# Mutations at the interface of a minibinder and a Knr4/Smi1-like protein

The target is a Knr4/Smi1-like domain-containing protein from Clostridium estertheticum, and the sequence used may be one domain of it.

Target sequence: MDESTKKYLTKINLNSSTTREVLQRTEQGLNIEFPLDYRLFIEEFNGAEGEIGPNSYVVFWSLIDIIELNEACGVNEFAPGLVLIGSDGGAAYAFDNRDDSKAIVEVPFIGMELDEVKTCANTFLEFLEFLYKL

Starting binder, 67 residues: MDELAEVLRKLFKIQRKLKKIVDELEEIEERFGSEIIGEVIDNLEEILDDIQDAVNMLIDAIIEANR

Modelled complex:
């Protein structure tokens, strides 16, 4: 995992690592190429849960949970092109896979649709900074 | 997992239907300015939040089942 990213993860509970093979199958199943900074994070820790900064609590789901929860929430039906990767309880966080930028966005669970998407950051590192400064 | 995911999917769809009803009531309230309709909307939004709590519990249960 990138050293710049580690400073935001000091108070968060990290899972155990997964394999590159599981990551590649997940990317194929969701039709997404995750950005490198997120790939390094998710491969090493396979998700996390806890506080990032004084005001943000987040769950980054494991790869298996990402597959199952994107299907269970009907993301392809209600917000096509998003890939959910975590939540703060009221909103989901997702990669916007509608273009090559792979921005990290917020979308509400209640009334989930593309018109409700709000861009949080353009990289995973910037997203952690975004959560930290809230 | 099959049962938890199926319940989550159904509950999520129920929440979406209720949100659409709230949206229609908001349109009526905006047009007519009714305090009573506003109170109904507030109550339904509290119910939507309660449903979201249940959605979050199911998400947590799915995560636990995969550990």
């Amino acid at each position: 995992m990138d050293e710049s990213t580690k400073k935001y993860l000091t108070k968060i509970n990290l899972n155990s690592s997964t394999t590159r093979e599981v990551l590649q199958r997940t990317e194929q199943g969701l039709n997404i190429e995750f950005p490198l900074d997120y790939r390094l994070f998710i491969e090493e820790f396979n998700g996390a849960e806890g506080e990032i900064g004084p005001n943000s609590y987040v769950v980054f789901w494991s790869l298996i949970d990402i597959i199952e929860l994107n299907e269970a929430c009907g993301v392809n039906e209600f917000a096509p092109g998003l890939v959910l990767i975590g939540s703060d309880g009221g909103a989901a966080y997702a990669f916007d896979n509608r273009d090559d930028s792979k921005a990290i966005v917020e979308v509400p669970f209640i009334g989930m649709e593309l018109d409700e998407v709000k861009t949080c950051a353009n990289t995973f590192l910037e997203f952690l900074e975004f959560l930290y400064k809230l | 997992m099959d049962e938890l995911a199926e319940v989550l999917r159904k509950l999520f769809k129920i929440q979406r239907k209720l949100k659409k009803i709230v949206d229609e009531l908001e349109e009526i309230e905006e047009r007519f300015g009714s305090e009573i309709i506003g109170e109904v909307i507030d109550n339904l939004e509290e119910i939507l939040d309660d449903i979201q709590d249940a959605v979050n519990m199911l998400i947590d249960a799915i995560i636990e089942a995969n550990r």

The site on the target combines helical residues (including acidic D65, E68, E71 and E77, and nonpolar L69, A72, C73 and F78) with loops at G89–G90 and F109–E113. The binder meets it with two helices. Every structure and outcome here is a computed prediction, and none draws on a binding experiment. Each step mutates the running best and is compared with it.

## Helix 2 of the binder

Step 1, I62→Y, gives a design that is inferior by the score. The isoleucine in helix 2 rests against target L69, and the larger tyrosine also reaches target D65 and E68. Elsewhere, binder M1 loses target E68 and binder F12 loses target F78 and M112, so the ring may gain its contacts by shifting helix 1. The starting design remains the running best.

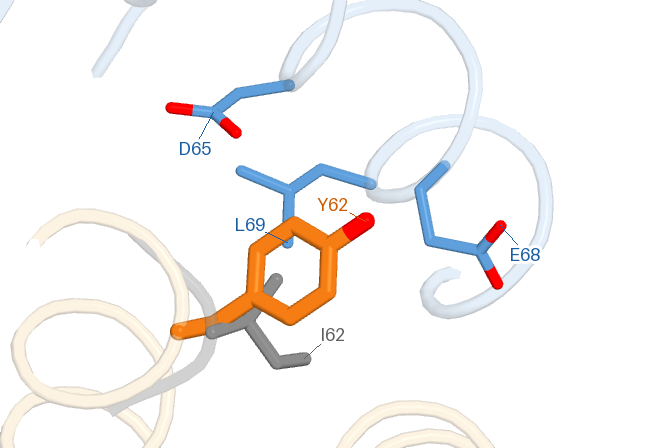
I62→Y beside target D65, E68 and L69, with the old side chain in gray, the new one in orange and target residues in blue. These views use one predicted model apiece and draw its polar contacts as dashes; the description keeps to bonds found in a majority of the models.

Step 2 makes Q52→L, which proves superior by the score and becomes the running best. The glutamine hydrogen-bonds to the backbone of target G89 and lies against F109 and I110. Leucine gives up that bond, keeps both nonpolar neighbors and adds target G90, a plausibly better match for this hydrophobic patch. In helix 1, binder Q15 gains hydrogen bonds to the backbone of target F109 and G111, and binder R9 gains one to target A72. Binder R16 loses its bond to target M112, and binder K19 leaves target I110.

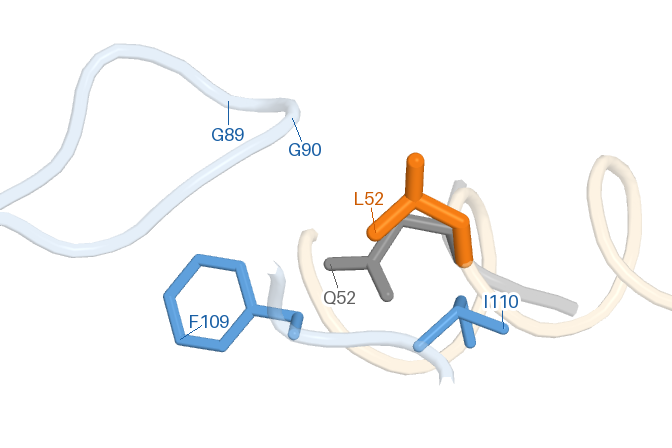
Q52→L with target G89, G90, F109 and I110.

## The central face of helix 1

In step 3, F12→N leaves the score about level and is not kept. Phenylalanine touches target C73, F78, F109 and M112, whereas asparagine makes only a hydrogen bond to the backbone of target A72. Binder R16 recovers its bond to target M112, while binder R9 loses several contacts. The aromatic ring appears less important than its many neighbors suggest.

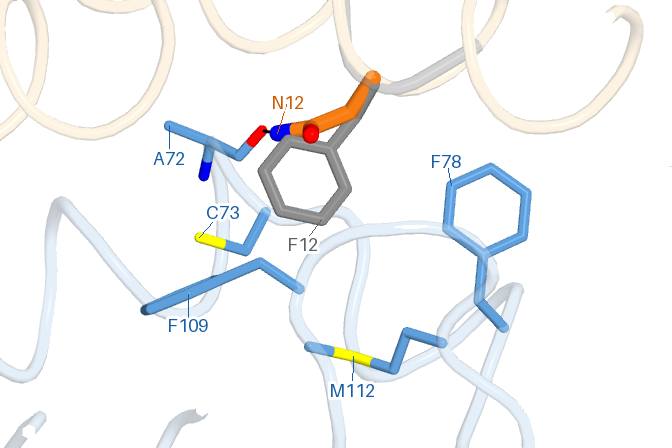
F12→N among target A72, C73, F78, F109 and M112.

With R9→L, step 4 is superior by the score, and the mutation joins the running best. Arginine forms a salt bridge with target E77, hydrogen-bonds to the backbone of E71 and touches A72 and G74. Leucine retains only the contact and the backbone-to-backbone bond with A72. Binder M1 now reaches target E71, and binder R16 bonds to the backbone of target M112. Exposed salt bridges often contribute little, and a less flexible, nonpolar side chain may sit better over the target's alanine.

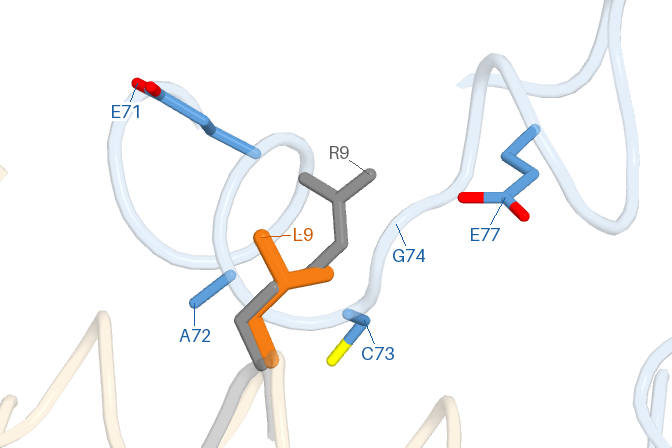
R9→L near target E71, A72, C73, G74 and E77.

## Positions across both helices

Step 5 combines K19→V + I62→L, with no appreciable change in the score. Valine in helix 1 touches target G111 just as lysine does, and leucine in helix 2 keeps target L69 but no longer reaches E68. Binder F12 loses target M112, and binder V55 loses target F109. These aliphatic replacements seem tolerated together, but neither is retained.

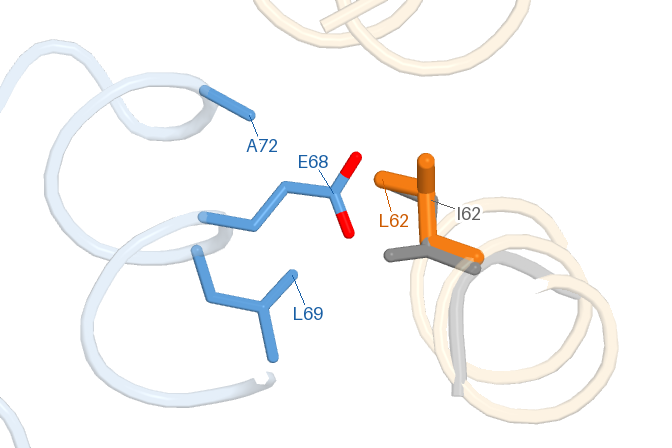
I62→L beside target E68, L69 and A72.

Step 6, R16→D + V55→W, is far inferior by the score and is discarded. Arginine touches target F78 and G111, bonds to the backbone of M112 and pairs with E113. Aspartate keeps only F78 and brings negative charge toward an acidic surface. In helix 2, tryptophan adds target C73 to valine's contact with F109, but binder L52, I59 and I63 each lose a contact, which suggests crowding. Either mutation, or both, could account for the drop.

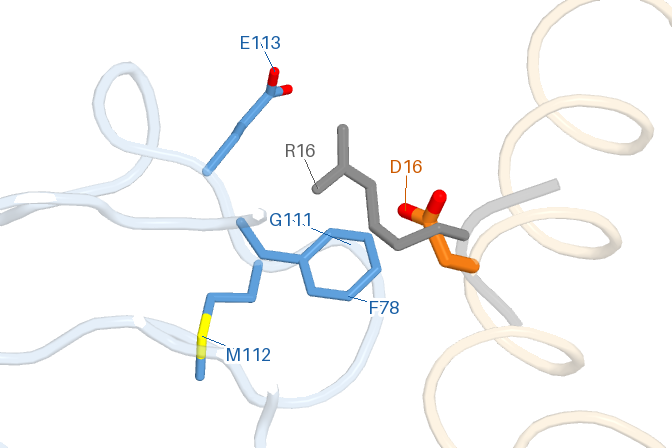
R16→D with target F78, G111, M112 and E113.

The score is essentially unchanged by R16→V + I62→Y in step 7, so the running best stands. Valine, like aspartate, touches only target F78. Tyrosine adds target D65 and a hydrogen bond to E68, while binder N66 loses its own bond to E68 and binder I63 and V55 each lose a contact. Tyrosine alone is unfavorable in step 1, so either valine offsets it or the changed background accommodates it. Arginine's polar contacts do not appear essential.

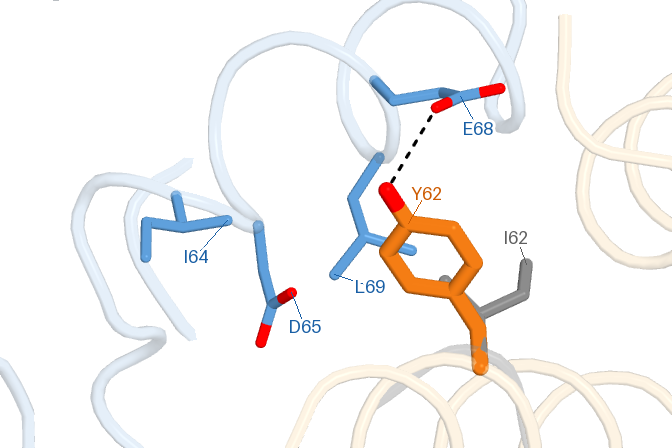
I62→Y near target I64, D65, E68 and L69.

## Helix 1 along the target's helices and loop

Step 8 introduces F12→Y + R16→Y, a pair that is inferior by the score and is dropped. Y12 keeps phenylalanine's neighbors, adds target F78 and hydrogen-bonds to the backbone of F109. Y16 stays against target F78 and G111, replacing arginine's salt bridge to E113 with a hydrogen bond and losing the bond to M112. Binder K19 and K20 gain contacts, but binder L52 loses target G90 and binder V55 loses target F109. Two large rings one turn apart may hold helix 2 slightly away from the target.

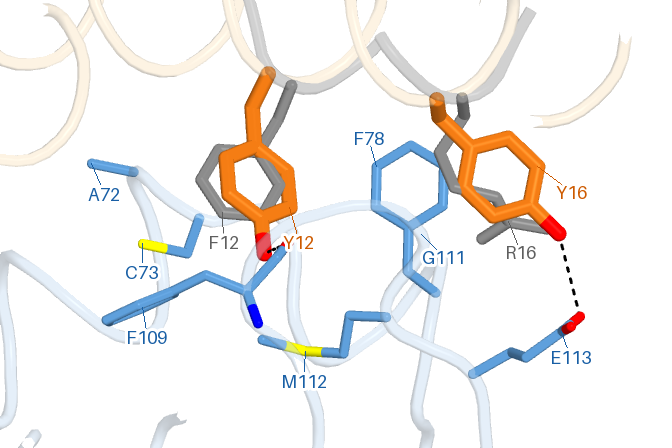
F12→Y + R16→Y among target A72, C73, F78, F109, G111, M112 and E113.

L8→I, in step 9, is inferior by the score, and leucine stays. Both side chains touch target A72, so the local contacts do not explain the result. Binder F12 loses target M112, and binder R16 and K19 lose target G111, with new contacts from binder A5 and K19 in exchange. Isoleucine branches close to the backbone and favors helices less than leucine does, which may alter how helix 1 lies.

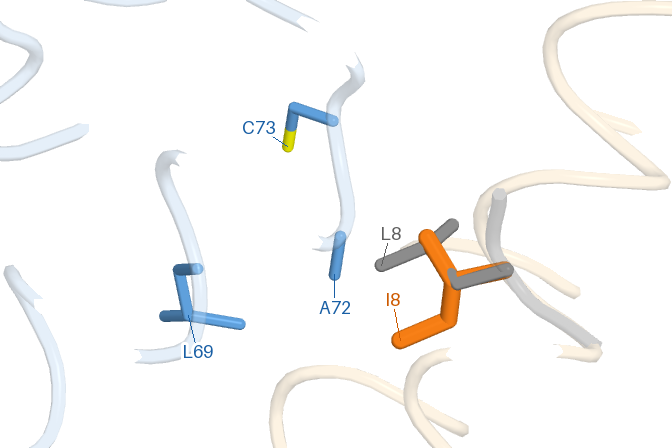
L8→I beside target L69, A72 and C73.

Step 10 tries A5→L and finds the score about the same. Alanine only grazes target E68 and A72, while leucine makes firm contact with both. Binder D2 is no longer near the like charge of target E68, but binder M1 loses target E71 and binder V55 loses target F109. Extra bulk at this edge brings no net benefit and is not carried forward.

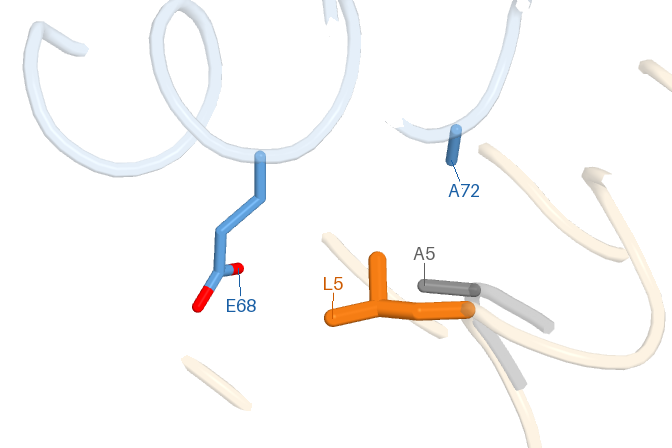
A5→L with target E68 and A72.

In step 11, K13→I makes no real difference to the score, and lysine remains. Either side chain lies against target F78, lysine presumably through its hydrocarbon stem. Binder K20 gains a salt bridge to target E113, and binder R16 loses target G111. The contact with F78 does not seem to need a fully nonpolar residue.

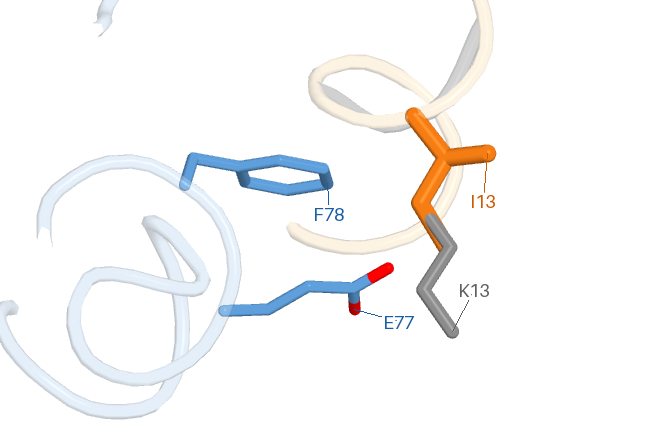
K13→I near target E77 and F78.

Step 12 brings F12→M + R16→H, which is superior by the score, and both mutations enter the running best. Methionine keeps target C73 but loses phenylalanine's contacts with F109 and M112. Histidine preserves the contacts with target F78 and G111 and the bond to the backbone of M112, without arginine's salt bridge to E113. Binder K20 takes over that bridge, binder K13 forms another with target E77, and binder L52 loses target G90. A flexible chain beside a compact ring may let helix 1 settle more comfortably, although neither mutation can be credited separately.

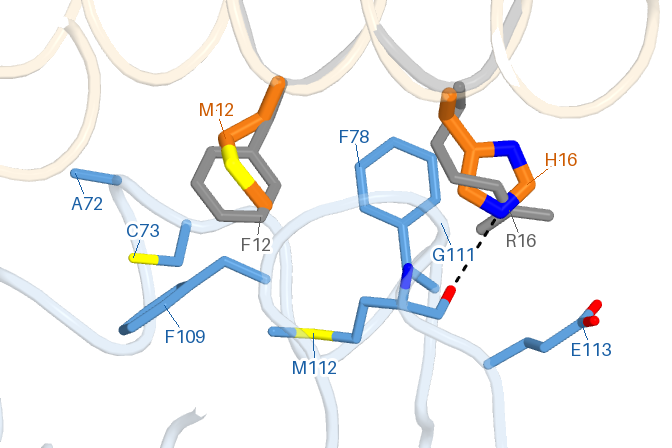
F12→M + R16→H among target A72, C73, F78, F109, G111, M112 and E113.

## The target's F109–E113 loop and the interface rim

Q15→R + L52→M, step 13, is far inferior by the score and is set aside. Glutamine hydrogen-bonds to the backbone of both target F109 and G111. Arginine keeps only the F109 bond, while lying against F109 and I110. Methionine retains leucine's neighbors and adds target G90. Binder H16 loses both target G111 and its bond to M112, and binder V55 loses target F109. A disrupted hold on the loop backbone is a plausible cause, though the two mutations are not tested separately.

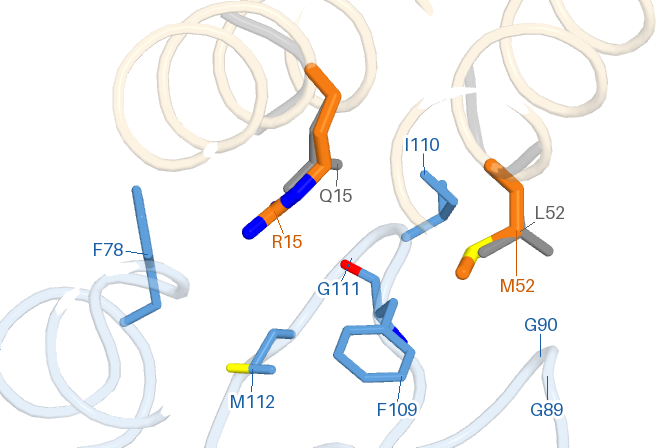
Q15→R + L52→M with target F78, G89, G90, F109, I110, G111 and M112.

Step 14, D2→E + I14→V, scores about even with the running best and is not adopted. Aspartate, in the binder's N-terminal loop, sits near the like charge of target E68, whereas glutamate has no persistent partner. Neither residue at position 14 of helix 1 holds a contact with the target. Binder M1 loses target E71, at little apparent cost.

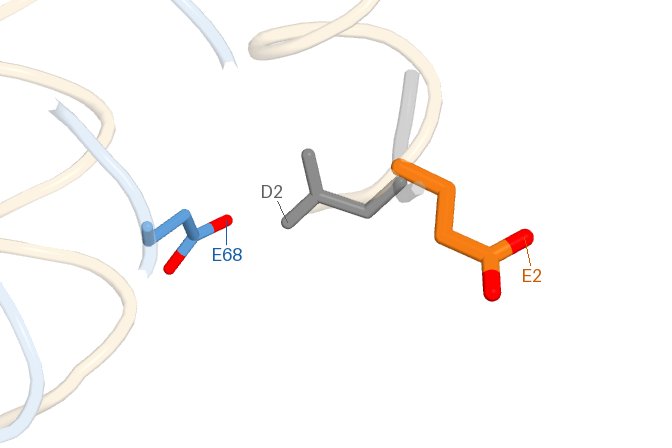
D2→E near target E68.

For H16→Y in step 15, the score holds steady, and histidine is kept. Both rings touch target F78 and G111, but tyrosine hydrogen-bonds to E113 instead of the backbone of M112. Binder M12 gains target M112, and binder Q15 loses its bond to target F109. Since Y16 is tolerated beside M12, the result of step 8 may reflect Y12 or the pairing of two tyrosines.

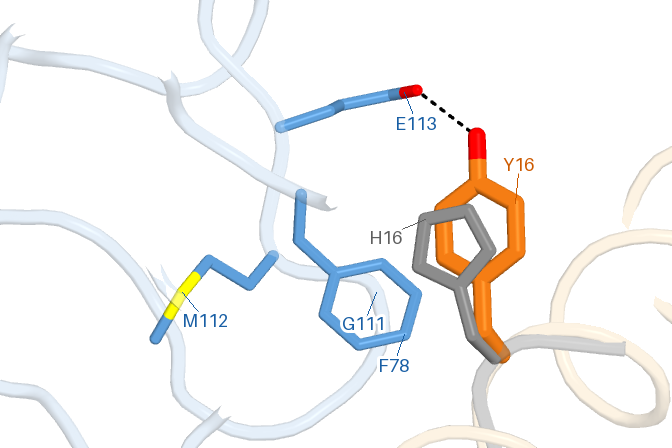
H16→Y with target F78, G111, M112 and E113.

Step 16 makes L48→A, and the result is inferior by the score, so leucine remains. Alanine in helix 2 still touches target I110, but offers much less nonpolar surface. Binder M12 gains target M112, while the hydrogen bonds from binder Q15 to target F109 and from binder H16 to target M112 disappear. Leucine may brace I110 and so keep the loop aligned with helix 1.

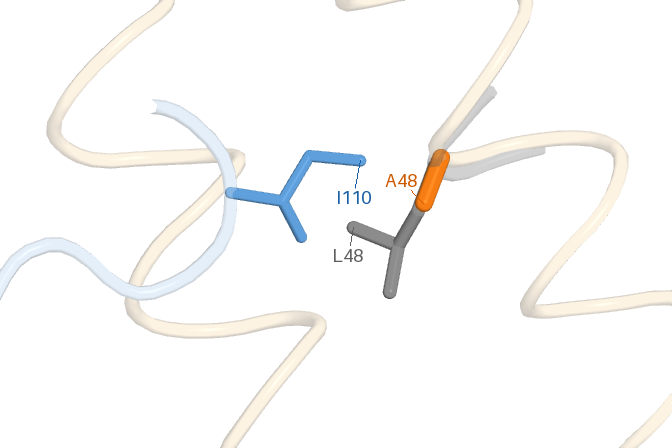
L48→A beside target I110.

In step 17, K13→E leaves the score about where it is and is not retained. The salt bridge with target E77 gives way to two neighboring negative charges, while the contact with target F78 persists. Together with step 11, this suggests that charge matters little here, probably because the tip of the side chain is exposed to water.

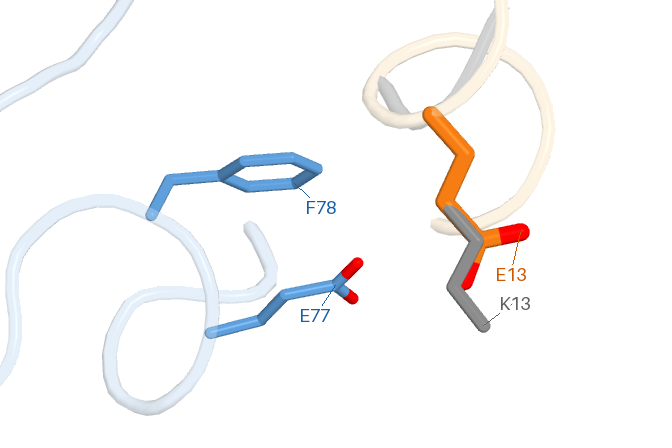
K13→E near target E77 and F78.

Step 18, D2→N, has no clear effect on the score, and aspartate stays. Asparagine replaces the like-charge pairing with a hydrogen bond to target E68. The chemistry looks more suitable, but a bond from a probably mobile chain end may be worth little.

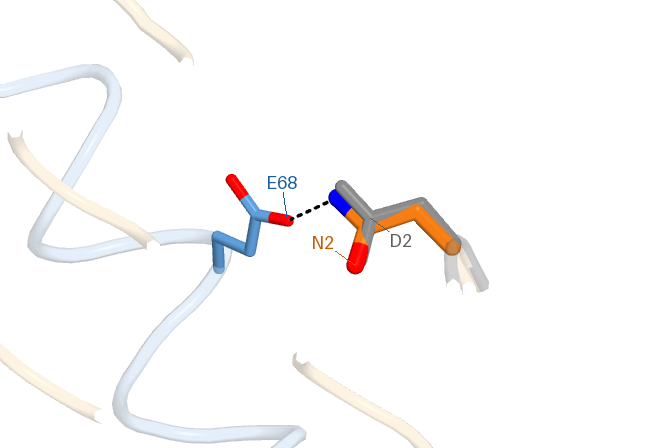
D2→N with target E68.

## The final design

The best design overall is the one from step 12, which carries R9→L + F12→M + R16→H + Q52→L. It is far superior to the start by the score, and its interface is predicted with confidence.

Final binder sequence: MDELAEVLLKLMKIQHKLKKIVDELEEIEERFGSEIIGEVIDNLEEILDDILDAVNMLIDAIIEANR

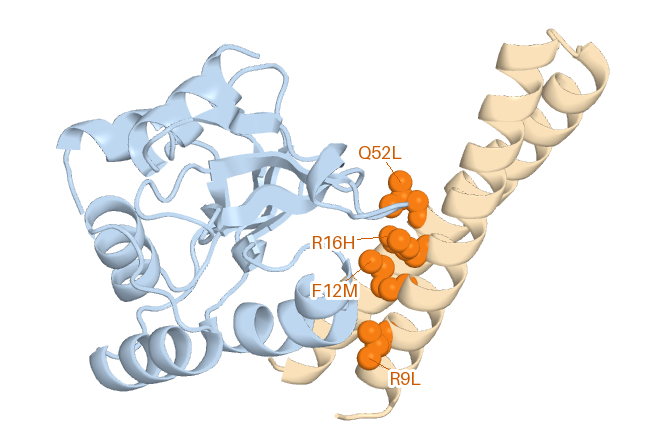
The whole final complex, with the target in pale blue, the binder in pale orange and the side chains that differ from the start as orange spheres.

## What the target asks of a binder

The predictions favor nonpolar side chains of moderate size around target F109 and I110. Leucine is preferred to glutamine at binder position 52 and to alanine at 48, with binder V55 and I59 also covering F109. Over target A72, leucine is preferred to isoleucine at position 8 and to arginine at 9. Binder I62 and I63 cover target L69, while binder N56 and N66 hydrogen-bond to target G89 and to D65 and E68, respectively; of these four, only position 62 is varied.

Along the target's F109–E113 loop, the favored design uses binder Q15 and H16 to hydrogen-bond to the backbone, with M12 against target C73. Position 12 need not be aromatic, and position 16 also accepts tyrosine. Charge matching at binder positions 2 and 13 brings no predicted gain.

The predictions argue against the pairs D16 with W55 and R15 with M52 most strongly, and also against Y12 with Y16. Y62 shows no benefit in either background. Added bulk is best avoided where it creates local contacts at the expense of the fit of both helices.